User: What is the target, and where does the antibody sit on it?

Target sequence: MMYEVRVVKTIAAPIEDVFEWMTNSDNYRRVPGVFAARVLRPGTPPPQGPGAVREVVTAGMKLTERIVELDRPVLMRYRVLTSFPPMRHESGSMSFHAENGGTTVTWVSRFESTAPILTGLASRALGAAVAVGFRGVLRTAGKELGGAK

Starting antibody Fv: VH: EVQLQESGPSLVKPSQTLSLTCSVTGDSITSNAYSWIRKFPGNKLEYMGYILGNNKNKYHPSLKSRISITRDTSKNQHYLQLSSVTTEDTATYYCANTSLQYWGEGTLVTVSA VL: DIVLTQSPATLSVTPGDSVSLSCRASQSVNWNQHWYQQKSHESPRLLIKYVTELISGIPSRFSGSGSGTDFTLSINSVETEDFGMYFCQQRKIRLVTFGGGTKLEIK

The predicted pose of the binder on its target:
């Protein structure tokens, strides 16, 4: 059963700045709970254009992901290649929309746990963890982009 | 297509406030964020700051105590005010969208006694 | 702040020459580097965004390359309409900065 995580946040900054912050995984090193974030294989253009493979490590999750598409400044699509806990990842995206309050980010990821039993419960637990991670990244982006009055 | 036009006085005396208006017209390309940039004699460009659609703004740190960027959405205009000007504020002033793809024609403001 | 250093300050060429303009950033700006042209009495005109993406309507003789801290604008076979100032610009988180410019002039 595919589980969908969808997190929405409006950040008080121009869309160009929000897009570049959110799509550069080097910024994730400053997110509480992220132990590592690095580019394993550069994309085109380097470092983090389409084709880039990135690694993110947190207390409860280690994953690698490939950037599939960058449509600046409105969309990034990616796919998780490997993960622990293991999952079957269908799709991931960040979309960006300029509004009077700043930039609204919609972060969507669809996946399921590959646990052999209780797959639905395992997918919900994984989804909860992913949602916490997404909110942490977005909160840090908001602090860094909006807090520099 | 988005079009921007600066207007305001071309001569300002030292210690006064420089006030400029940017009028925005256009079609479906609408940014709710706008910027001011100035070009000094000698071709040095300085990004002054931006304003978002909710009137939140961000300014160059060197200008923070003197600059105000405001907006009137009903007139589709945004404004630059720079207080306590000196001759060092003589420049051509441009408004632009935040991607800096669409620029106004620019207006030269001379600060002179 | 990120400082962009452009070289040379002035480049004198004959129409038909091919040229390269250099921009160096004091720290990495990744791909968030852009090129502008400004002719006398005109506003800056965006030529290339994100290092390599040519803006619609800009002649294909213009191209950009580089990454991180080192960027190059190339003009194959300069035409008389190309003379003017060229500015490097970066936008790494919140504040934009510009380079000091390169003047491309006729020899």
């Amino acid at each position: 059963m595919m589980y969908e995580v969808r997190v929405v946040k409006t950040i008080a900054a121009p869309i160009e700045d929000v897009f570049e912050w959110m799509t550069n995984s080097d910024n994730y090193r400053r997110v509480p709970g992220v132990f590592a974030a690095r580019v394993l294989r550069p994309g085109t253009p380097p470092p983090q254009g389409p084709g880039a493979v990135r690694e993110v490590v947190t207390a409860g999750m280690k994953l690698t992901e490939r950037i599939v598409e960058l449509d600046r400044p409105v969309l990034m699509r990616y796919r998780v290649l490997t993960s622990f806990p293991p999952m079957r990842h269908e799709s991931g995206s960040m979309s960006f929309h300029a509004e009077n309050g700043g930039t609204t980010v919609t972060w969507v990821s669809r996946f399921e746990s590959t646990a052999p039993i209780l797959t639905g419960l395992a997918s919900r637990a994984l989804g909860a963890a992913v949602a916490v991670g997404f909110r942490g990244v977005l909160r840090t982006a908001g602090k860094e982009l909006g807090g520099a009055k | 297509e988005v079009q921007l036009q600066e207007s305001g006085p071309s001569l300002v005396k030292p210690s006064q406030t420089l006030s400029l208006t940017c009028s925005v017209t256009g079609d479906s390309i609408t940014s709710n964020a706008y910027s001011w940039i100035r070009k000094f004699p000698g071709n040095k460009l300085e990004y002054m700051g931006y304003i978002l659609g909710n009137n939140k703004n961000k300014y160059h740190p060197s200008l923070k105590s003197r600059i105000s960027i405001t907006r009137d959405t009903s007139k589709n205009q945004h404004y630059l005010q720079l207080s306590s000007v000196t001759t060092e504020d003589t420049a051509t002033y441009y408004c632009a969208n935040t991607s800096l793809q669409y620029w106004g024609e620019g207006t030269l403001v001379t600060v002179s006694a | 702040d990120i400082v962009l250093t452009q070289s040379p300050a002035t480049l004198s060429v004959t129409p038909g020459d091919s040229v390269s303009l250099s921009c160096r950033a004091s720290q990495s700006v990744n791909w968030n580097q852009h090129w502008y042209q400004q002719k006398s009495h005109e506003s800056p005109r965006l030529l290339i965004k994100y290092v390599t993406e040519l803006i619609s309507g800009i002649p294909s003789r213009f191209s950009g390359s580089g990454s991180g801290t080192d960027f190059t604008l190339s003009i194959n076979s300069v035409e008389t309409e190309d003379f003017g100032m060229y500015f490097c610009q970066q936008r790494k988180i919140r504040l934009v900065t510009f380079g000091g410019g390169t003047k491309l002039e006729i020899k």

Model: The target is an SRPBCC family protein from Nocardiaceae. Its site joins a nonpolar loop, Ala12 to Pro14, to a helix bearing Glu16, Asp17 and Glu20, flanked by loops around Pro47 and Asn100. Numbering runs sequentially along each chain, without an antibody scheme. All structures and outcomes here are computed, and none is confirmed by experiment.

Each mutant is made from, and compared with, the best design so far. Its swaps carry forward only if it improves on that design.

User: What happens with heavy-chain p.Tyr50Phe and light-chain p.Tyr50Met?

Model: The heavy-chain tyrosine rests on target Pro14, the light-chain one on target Glu20 and Arg72. Predicted affinity is lower. Phenylalanine keeps Pro14, but methionine reaches only Glu20, so the cost may be the lost Arg72 contact or either missing hydroxyl.

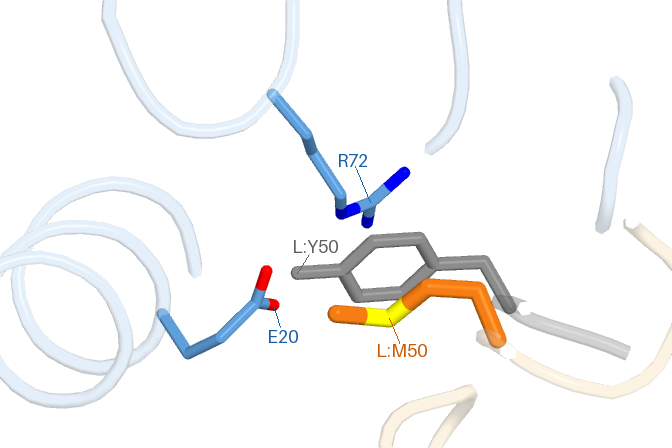
Light-chain p.Tyr50Met, old side chain gray and new orange, with target Glu20 and Arg72 in blue. In every panel, a dashed line is a polar contact in that particular model; some don't hold up in repeat predictions, and the text doesn't count them.

User: And heavy-chain p.Gly53Ala with light-chain p.Asn30Leu?

Model: The glycine grazes target Asn100, and the asparagine target Asn24. The calculation disfavors this mutant. Leucine meets target Pro47, but heavy-chain Asn54 loses target Asn100 and heavy-chain Ser99 loses target Glu16. Alanine's methyl may shift the heavy-chain loop.

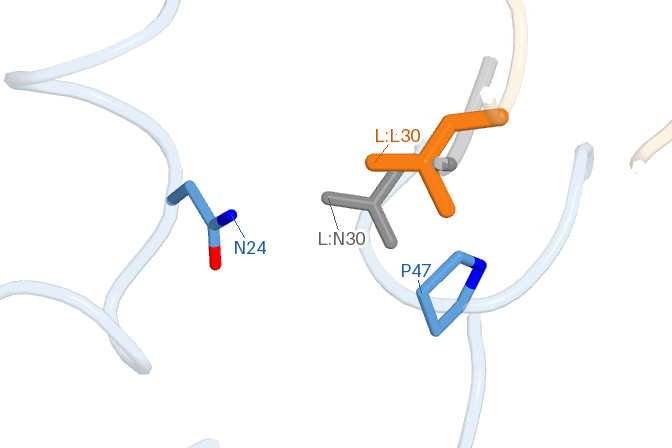
Light-chain p.Asn30Leu beside target Asn24 and Pro47.

User: What about heavy-chain p.Leu52Pro with light-chain p.Tyr50Leu?

Model: The original leucine covers target Ala12, Ala13 and Pro14, while the tyrosine lies against target Glu20 and Arg72. Predicted affinity is far lower. No reliable complex emerges, so contacts cannot explain it, though proline could distort the backbone.

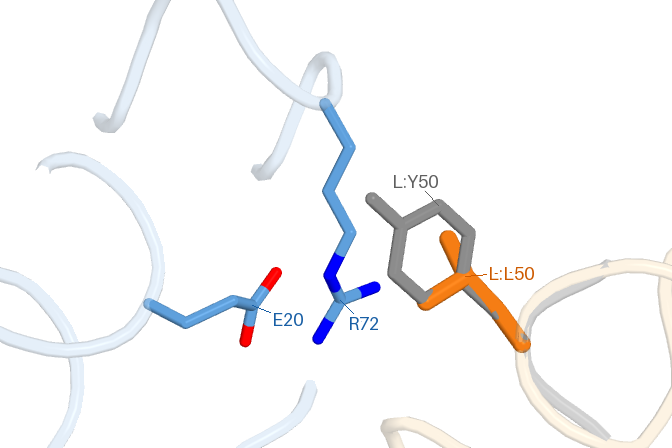
Light-chain p.Tyr50Leu, laid onto the earlier design's pose, with target Glu20 and Arg72.

User: How do heavy-chain p.Tyr50Gly and p.Thr98Glu fare?

Model: Both original residues touch target Pro14. The pair is strongly disfavored by the calculation, and the antibody's placement becomes uncertain. Glycine removes an aromatic surface, and glutamate may be repelled by the target's acidic helix.

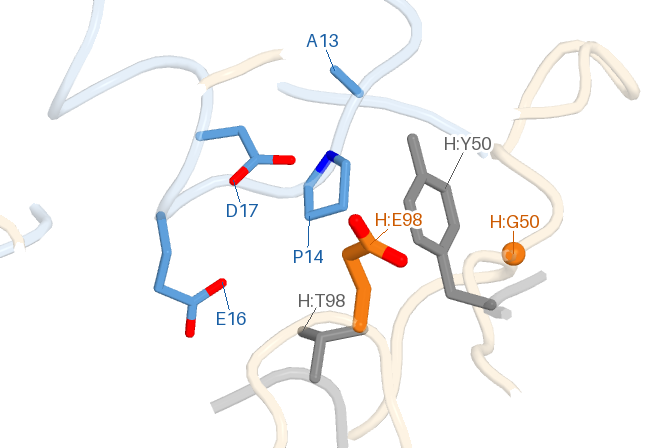
Heavy-chain p.Tyr50Gly and p.Thr98Glu near target Pro14, Glu16 and Asp17.

User: What does heavy-chain p.Thr98Ser do alone?

Model: Threonine sits against target Pro14. The calculation favors the swap, which carries forward. Serine hydrogen-bonds to target Glu16, and light-chain Arg91 gains a salt bridge to that glutamate. Dropping a methyl while keeping the hydroxyl probably eases the fit against the helix.

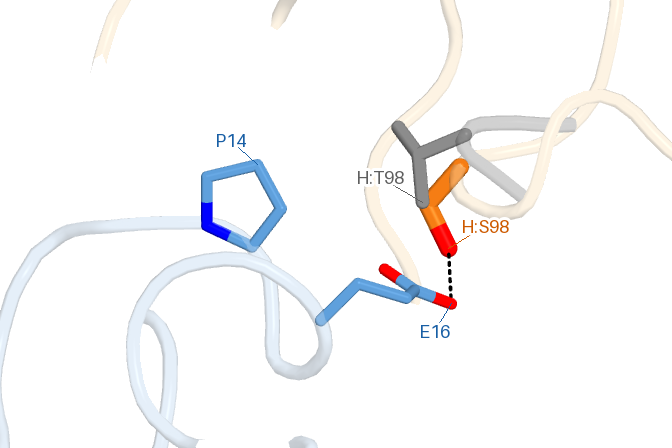
Heavy-chain p.Thr98Ser with target Pro14 and Glu16.

User: And heavy-chain p.Leu52Met plus p.Ser99His?

Model: Leucine covers target Ala12 to Pro14, and the serine's backbone bonds to target Glu16. This mutant has much lower predicted affinity. Methionine adds target Gly102 and histidine bonds to Glu16, but heavy-chain Ser98 and light-chain Arg91 lose their bonds to that glutamate. The bulky ring may disrupt this polar network.

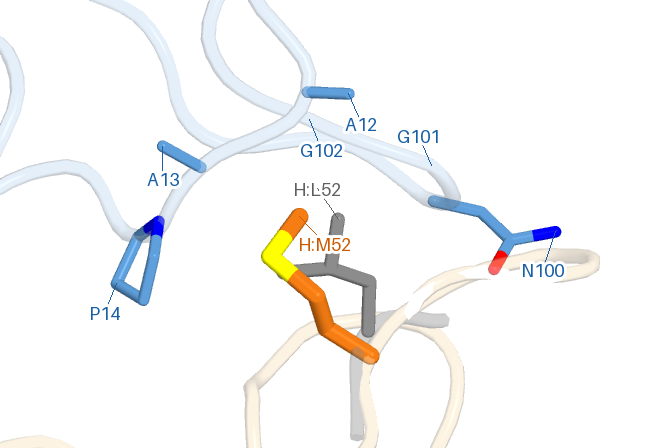
Heavy-chain p.Leu52Met with target Ala12 to Pro14 and Asn100 to Gly102.

User: What comes of heavy-chain p.Thr30Arg and p.Asn54Ser?

Model: Both original residues form backbone hydrogen bonds with target Asn100. Predicted affinity is essentially unchanged, so neither swap is kept. Arginine only brushes target Gly101, while serine bonds to it through backbone and side chain, perhaps offsetting the losses.

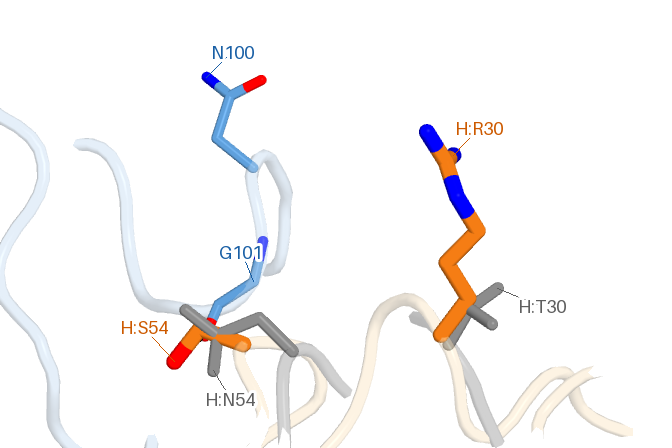
Heavy-chain p.Thr30Arg and p.Asn54Ser beside target Asn100 and Gly101.

User: How about heavy-chain p.Ser98Gly with light-chain p.Arg91Pro?

Model: Serine bonds to target Glu16, and arginine forms salt bridges with target Glu16 and Asp17. The calculation heavily disfavors the mutant and gives no dependable arrangement. Neither new side chain can bond to a carboxylate, a likely cause.

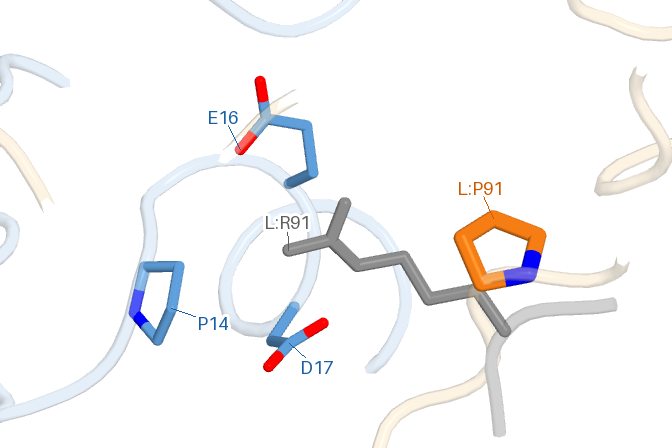
Light-chain p.Arg91Pro near target Pro14, Glu16 and Asp17.

User: And heavy-chain p.Asn57His with p.Ser98Leu?

Model: The asparagine has no lasting target contact, while the serine bonds to target Glu16. Predicted affinity falls sharply. The modelled complex is too uncertain to read, but leucine lacks the hydroxyl and may be too large here.

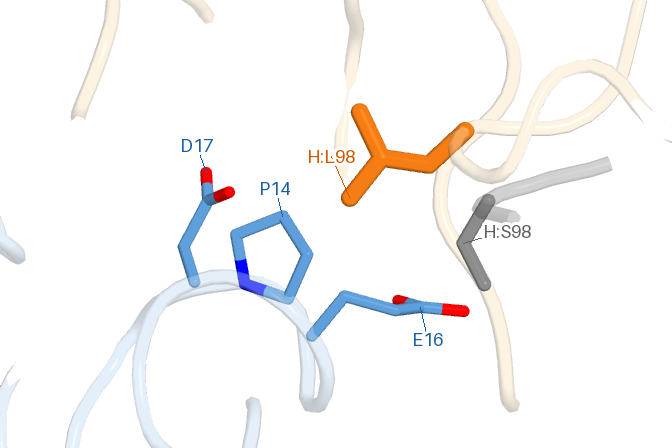
Heavy-chain p.Ser98Leu near target Pro14, Glu16 and Asp17.

User: What follows from heavy-chain p.Asn54Gly and light-chain p.Tyr50Arg?

Model: Asparagine contacts target Asn100 and Gly101, and tyrosine leans on target Arg72. These swaps are disfavored by the calculation. Glycine still bonds to Asn100 through its backbone but loses the packing, and the new arginine puts positive charge beside Arg72. Either could hurt.

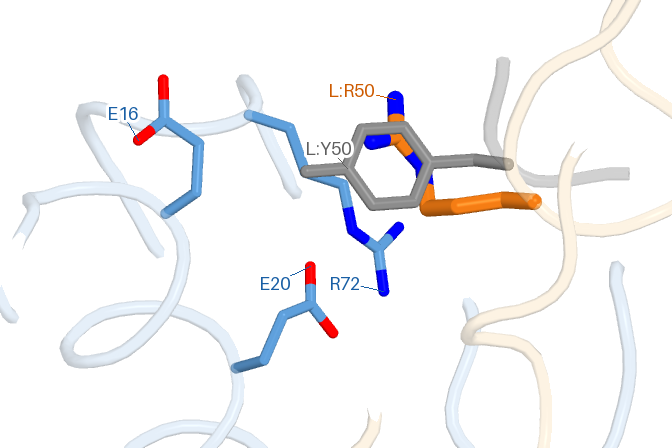
Light-chain p.Tyr50Arg with target Glu16, Glu20 and Arg72.

User: What about heavy-chain p.Gly53His with light-chain p.Tyr50Asp?

Model: Glycine skims target Asn100, and tyrosine contacts target Arg72. Predicted affinity is much lower, with no trustworthy structure. Histidine may crowd the target loop, and aspartate, although opposite in charge to Arg72, lacks a ring to lay against it.

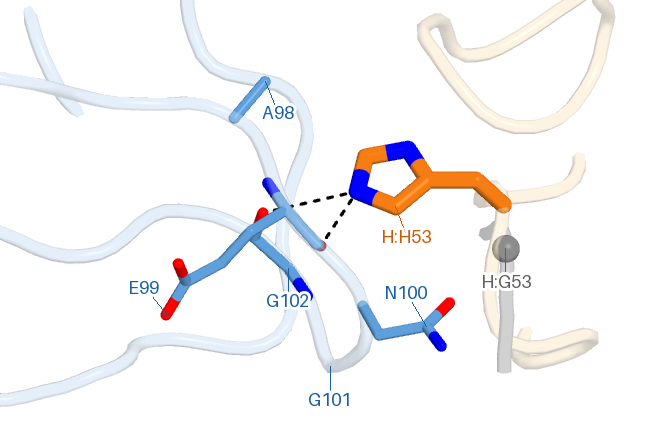
Heavy-chain p.Gly53His beside target Ala98 to Gly102.

User: And heavy-chain p.Thr30His plus p.Ala33Leu?

Model: Threonine shares a backbone hydrogen bond with target Asn100, and alanine touches target Pro14. The calculation strongly disfavors this pair. The backbone bond moves to target Gly101, and the new leucine touches Pro14 and Gly101. Heavy-chain Leu52 loses Pro14, suggesting that the added bulk displaces it.

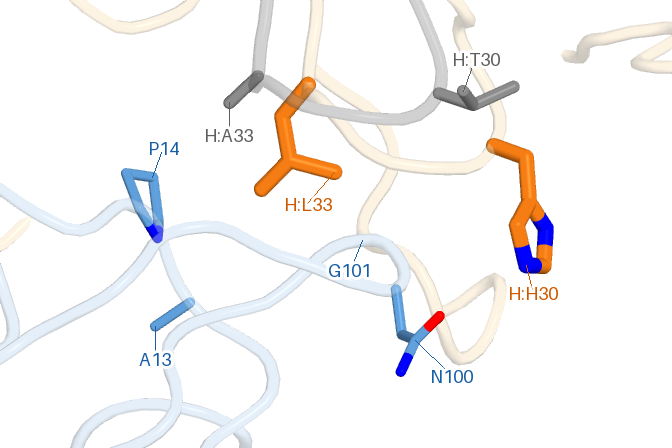
Heavy-chain p.Thr30His and p.Ala33Leu with target Pro14, Asn100 and Gly101.

User: How do light-chain p.Trp31Gln and p.Lys92His fare?

Model: Tryptophan now lies against target Gln48 and Arg72, and lysine has no stable target partner. Predicted affinity is higher, and both swaps are kept. Glutamine contacts target Pro46 and Pro47, bonding to the Pro46 backbone, while histidine grazes target Asn24. Heavy-chain Lys58 also reaches target Lys149. A slimmer polar residue may suit the proline-rich loop, though neither swap is tested alone.

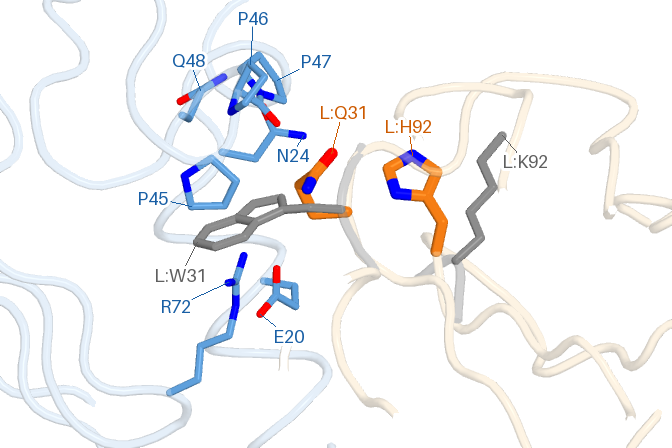
Light-chain p.Trp31Gln and p.Lys92His with target Asn24, Pro45 to Gln48 and Arg72.

User: What about heavy-chain p.Asn57Thr with light-chain p.Arg94Gly?

Model: Asparagine makes no consistent target contact, and arginine by now only brushes target Lys149. The mutant is favored by the calculation and becomes the best design so far. The new residues themselves hardly engage the target. Instead, heavy-chain Asn32 gains contact with target Pro14 and bonds to the backbone of target Ala13 and Ile15, while heavy-chain Thr30 and Leu52 release target Asn100 and Gly102, respectively. The benefit seems indirect, perhaps from the antibody settling differently.

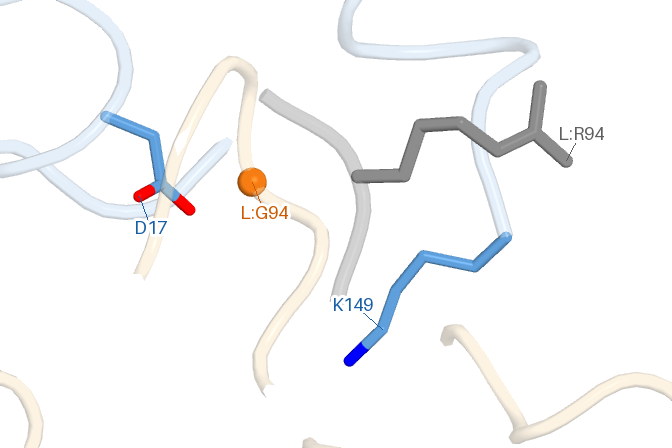
Light-chain p.Arg94Gly with target Asp17 and Lys149.

User: And heavy-chain p.Ser98Thr with light-chain p.Gln31Glu?

Model: Serine bonds to target Glu16, and glutamine rests on target Pro47. Predicted affinity comes out lower. Threonine keeps the bond and adds target Pro14, while glutamate touches target Pro46 and Pro47 and bonds to the backbone of target Gln48. These contacts do not explain the decline.

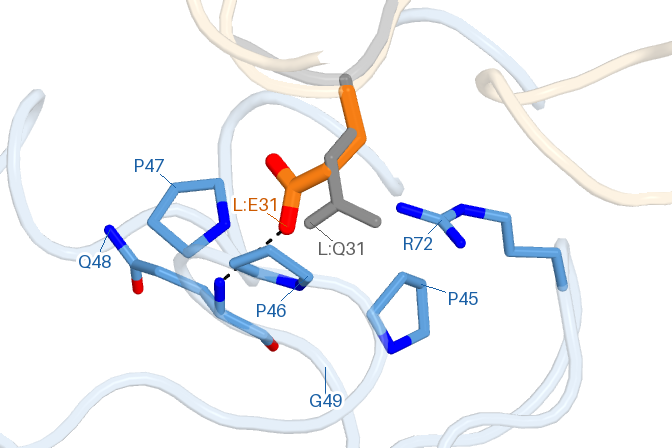
Light-chain p.Gln31Glu beside target Pro45 to Gly49 and Arg72.

User: What happens with heavy-chain p.Asn32Phe and p.Ser98Thr?

Model: Asparagine bonds to target Thr103 and the backbone of target Ala13, Ile15 and Gly102, and serine to target Glu16. The calculation disfavors the combination. Threonine again keeps Glu16, but phenylalanine finds no lasting contact, and heavy-chain Ala33 loses target Pro14. Losing the amide's hydrogen bonds probably contributes.

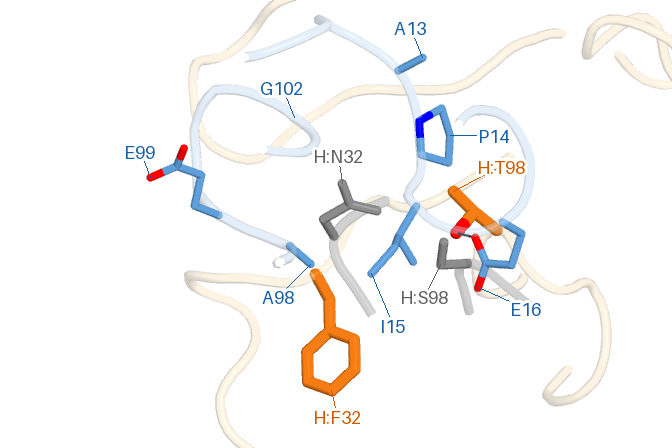
Heavy-chain p.Asn32Phe and p.Ser98Thr with target Ala13 to Glu16 and Gly102.

User: How about heavy-chain p.Leu52Trp and p.Tyr59Gln?

Model: Leucine covers target Ala12 to Pro14, and tyrosine just reaches target Lys149. This mutant has lower predicted affinity. Glutamine makes no steady contact, and tryptophan trades Ala12 for target Gly101 to Thr103. Heavy-chain Asn32 loses its hold on target Ala13 to Ile15, possibly crowded out by the large ring.

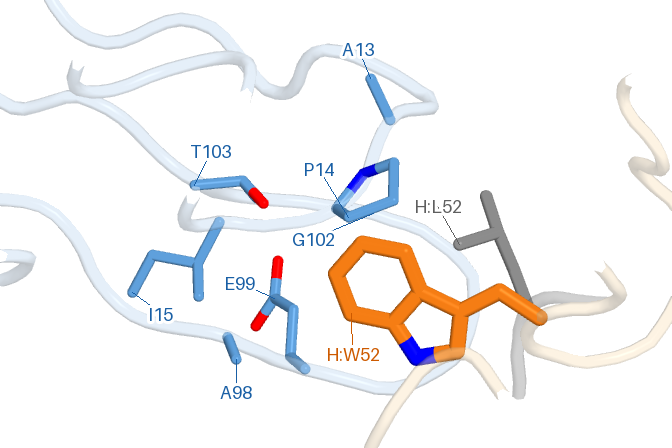
Heavy-chain p.Leu52Trp with target Ala13 to Ile15, Gly102 and Thr103.

User: Which design is best overall?

Model: The one combining heavy-chain p.Asn57Thr and p.Thr98Ser with light-chain p.Trp31Gln, p.Lys92His and p.Arg94Gly. Its predicted affinity is far higher than the starting design's, and its interface is modelled with confidence.

Final sequence: VH: EVQLQESGPSLVKPSQTLSLTCSVTGDSITSNAYSWIRKFPGNKLEYMGYILGNNKTKYHPSLKSRISITRDTSKNQHYLQLSSVTTEDTATYYCANSSLQYWGEGTLVTVSA VL: DIVLTQSPATLSVTPGDSVSLSCRASQSVNQNQHWYQQKSHESPRLLIKYVTELISGIPSRFSGSGSGTDFTLSINSVETEDFGMYFCQQRHIGLVTFGGGTKLEIK

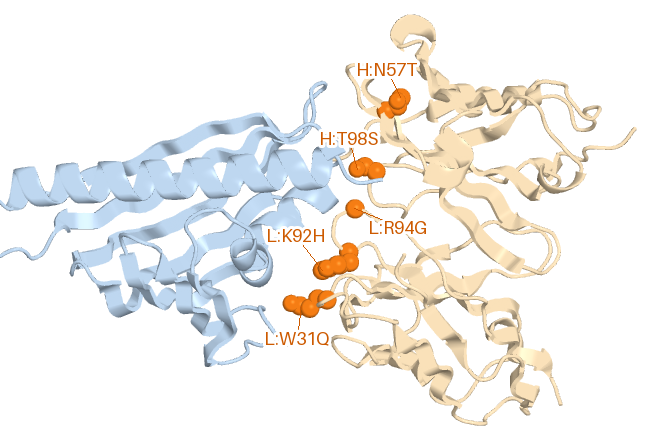
The whole final complex, target pale blue and antibody pale orange, with side chains that differ from the start as orange spheres.

User: What does this target want from a binder?

Model: At target Glu16 and Asp17, the predictions favor small hydroxyl side chains and a positive charge: heavy-chain Ser98 and Ser99, and light-chain Arg91. Around target Pro14, they favor close nonpolar packing from heavy-chain Ala33, Tyr50 and Leu52, with room for the amide of heavy-chain Asn32 to reach the target backbone. Heavy-chain Gly53 and Asn54 hold target Asn100 through backbone bonds.

Elsewhere, they favor aromatic light-chain Tyr50 against target Glu20 and Arg72, and polar light-chain Gln31 by target Pro47. Light-chain Glu53 pairs with target Arg72 and light-chain Ile93 touches target Trp21, though no swap tests either.

Only serine over threonine at heavy-chain 98 is isolated, so the other preferences are inferred from pairs. With that caution, the predictions argue against extra bulk at heavy-chain 32, 33, 52, 53, 98 and 99, proline at heavy-chain 52 or light-chain 91, and replacing either chain's Tyr50. Added contacts tend not to pay when they displace a neighbor's hydrogen bonds.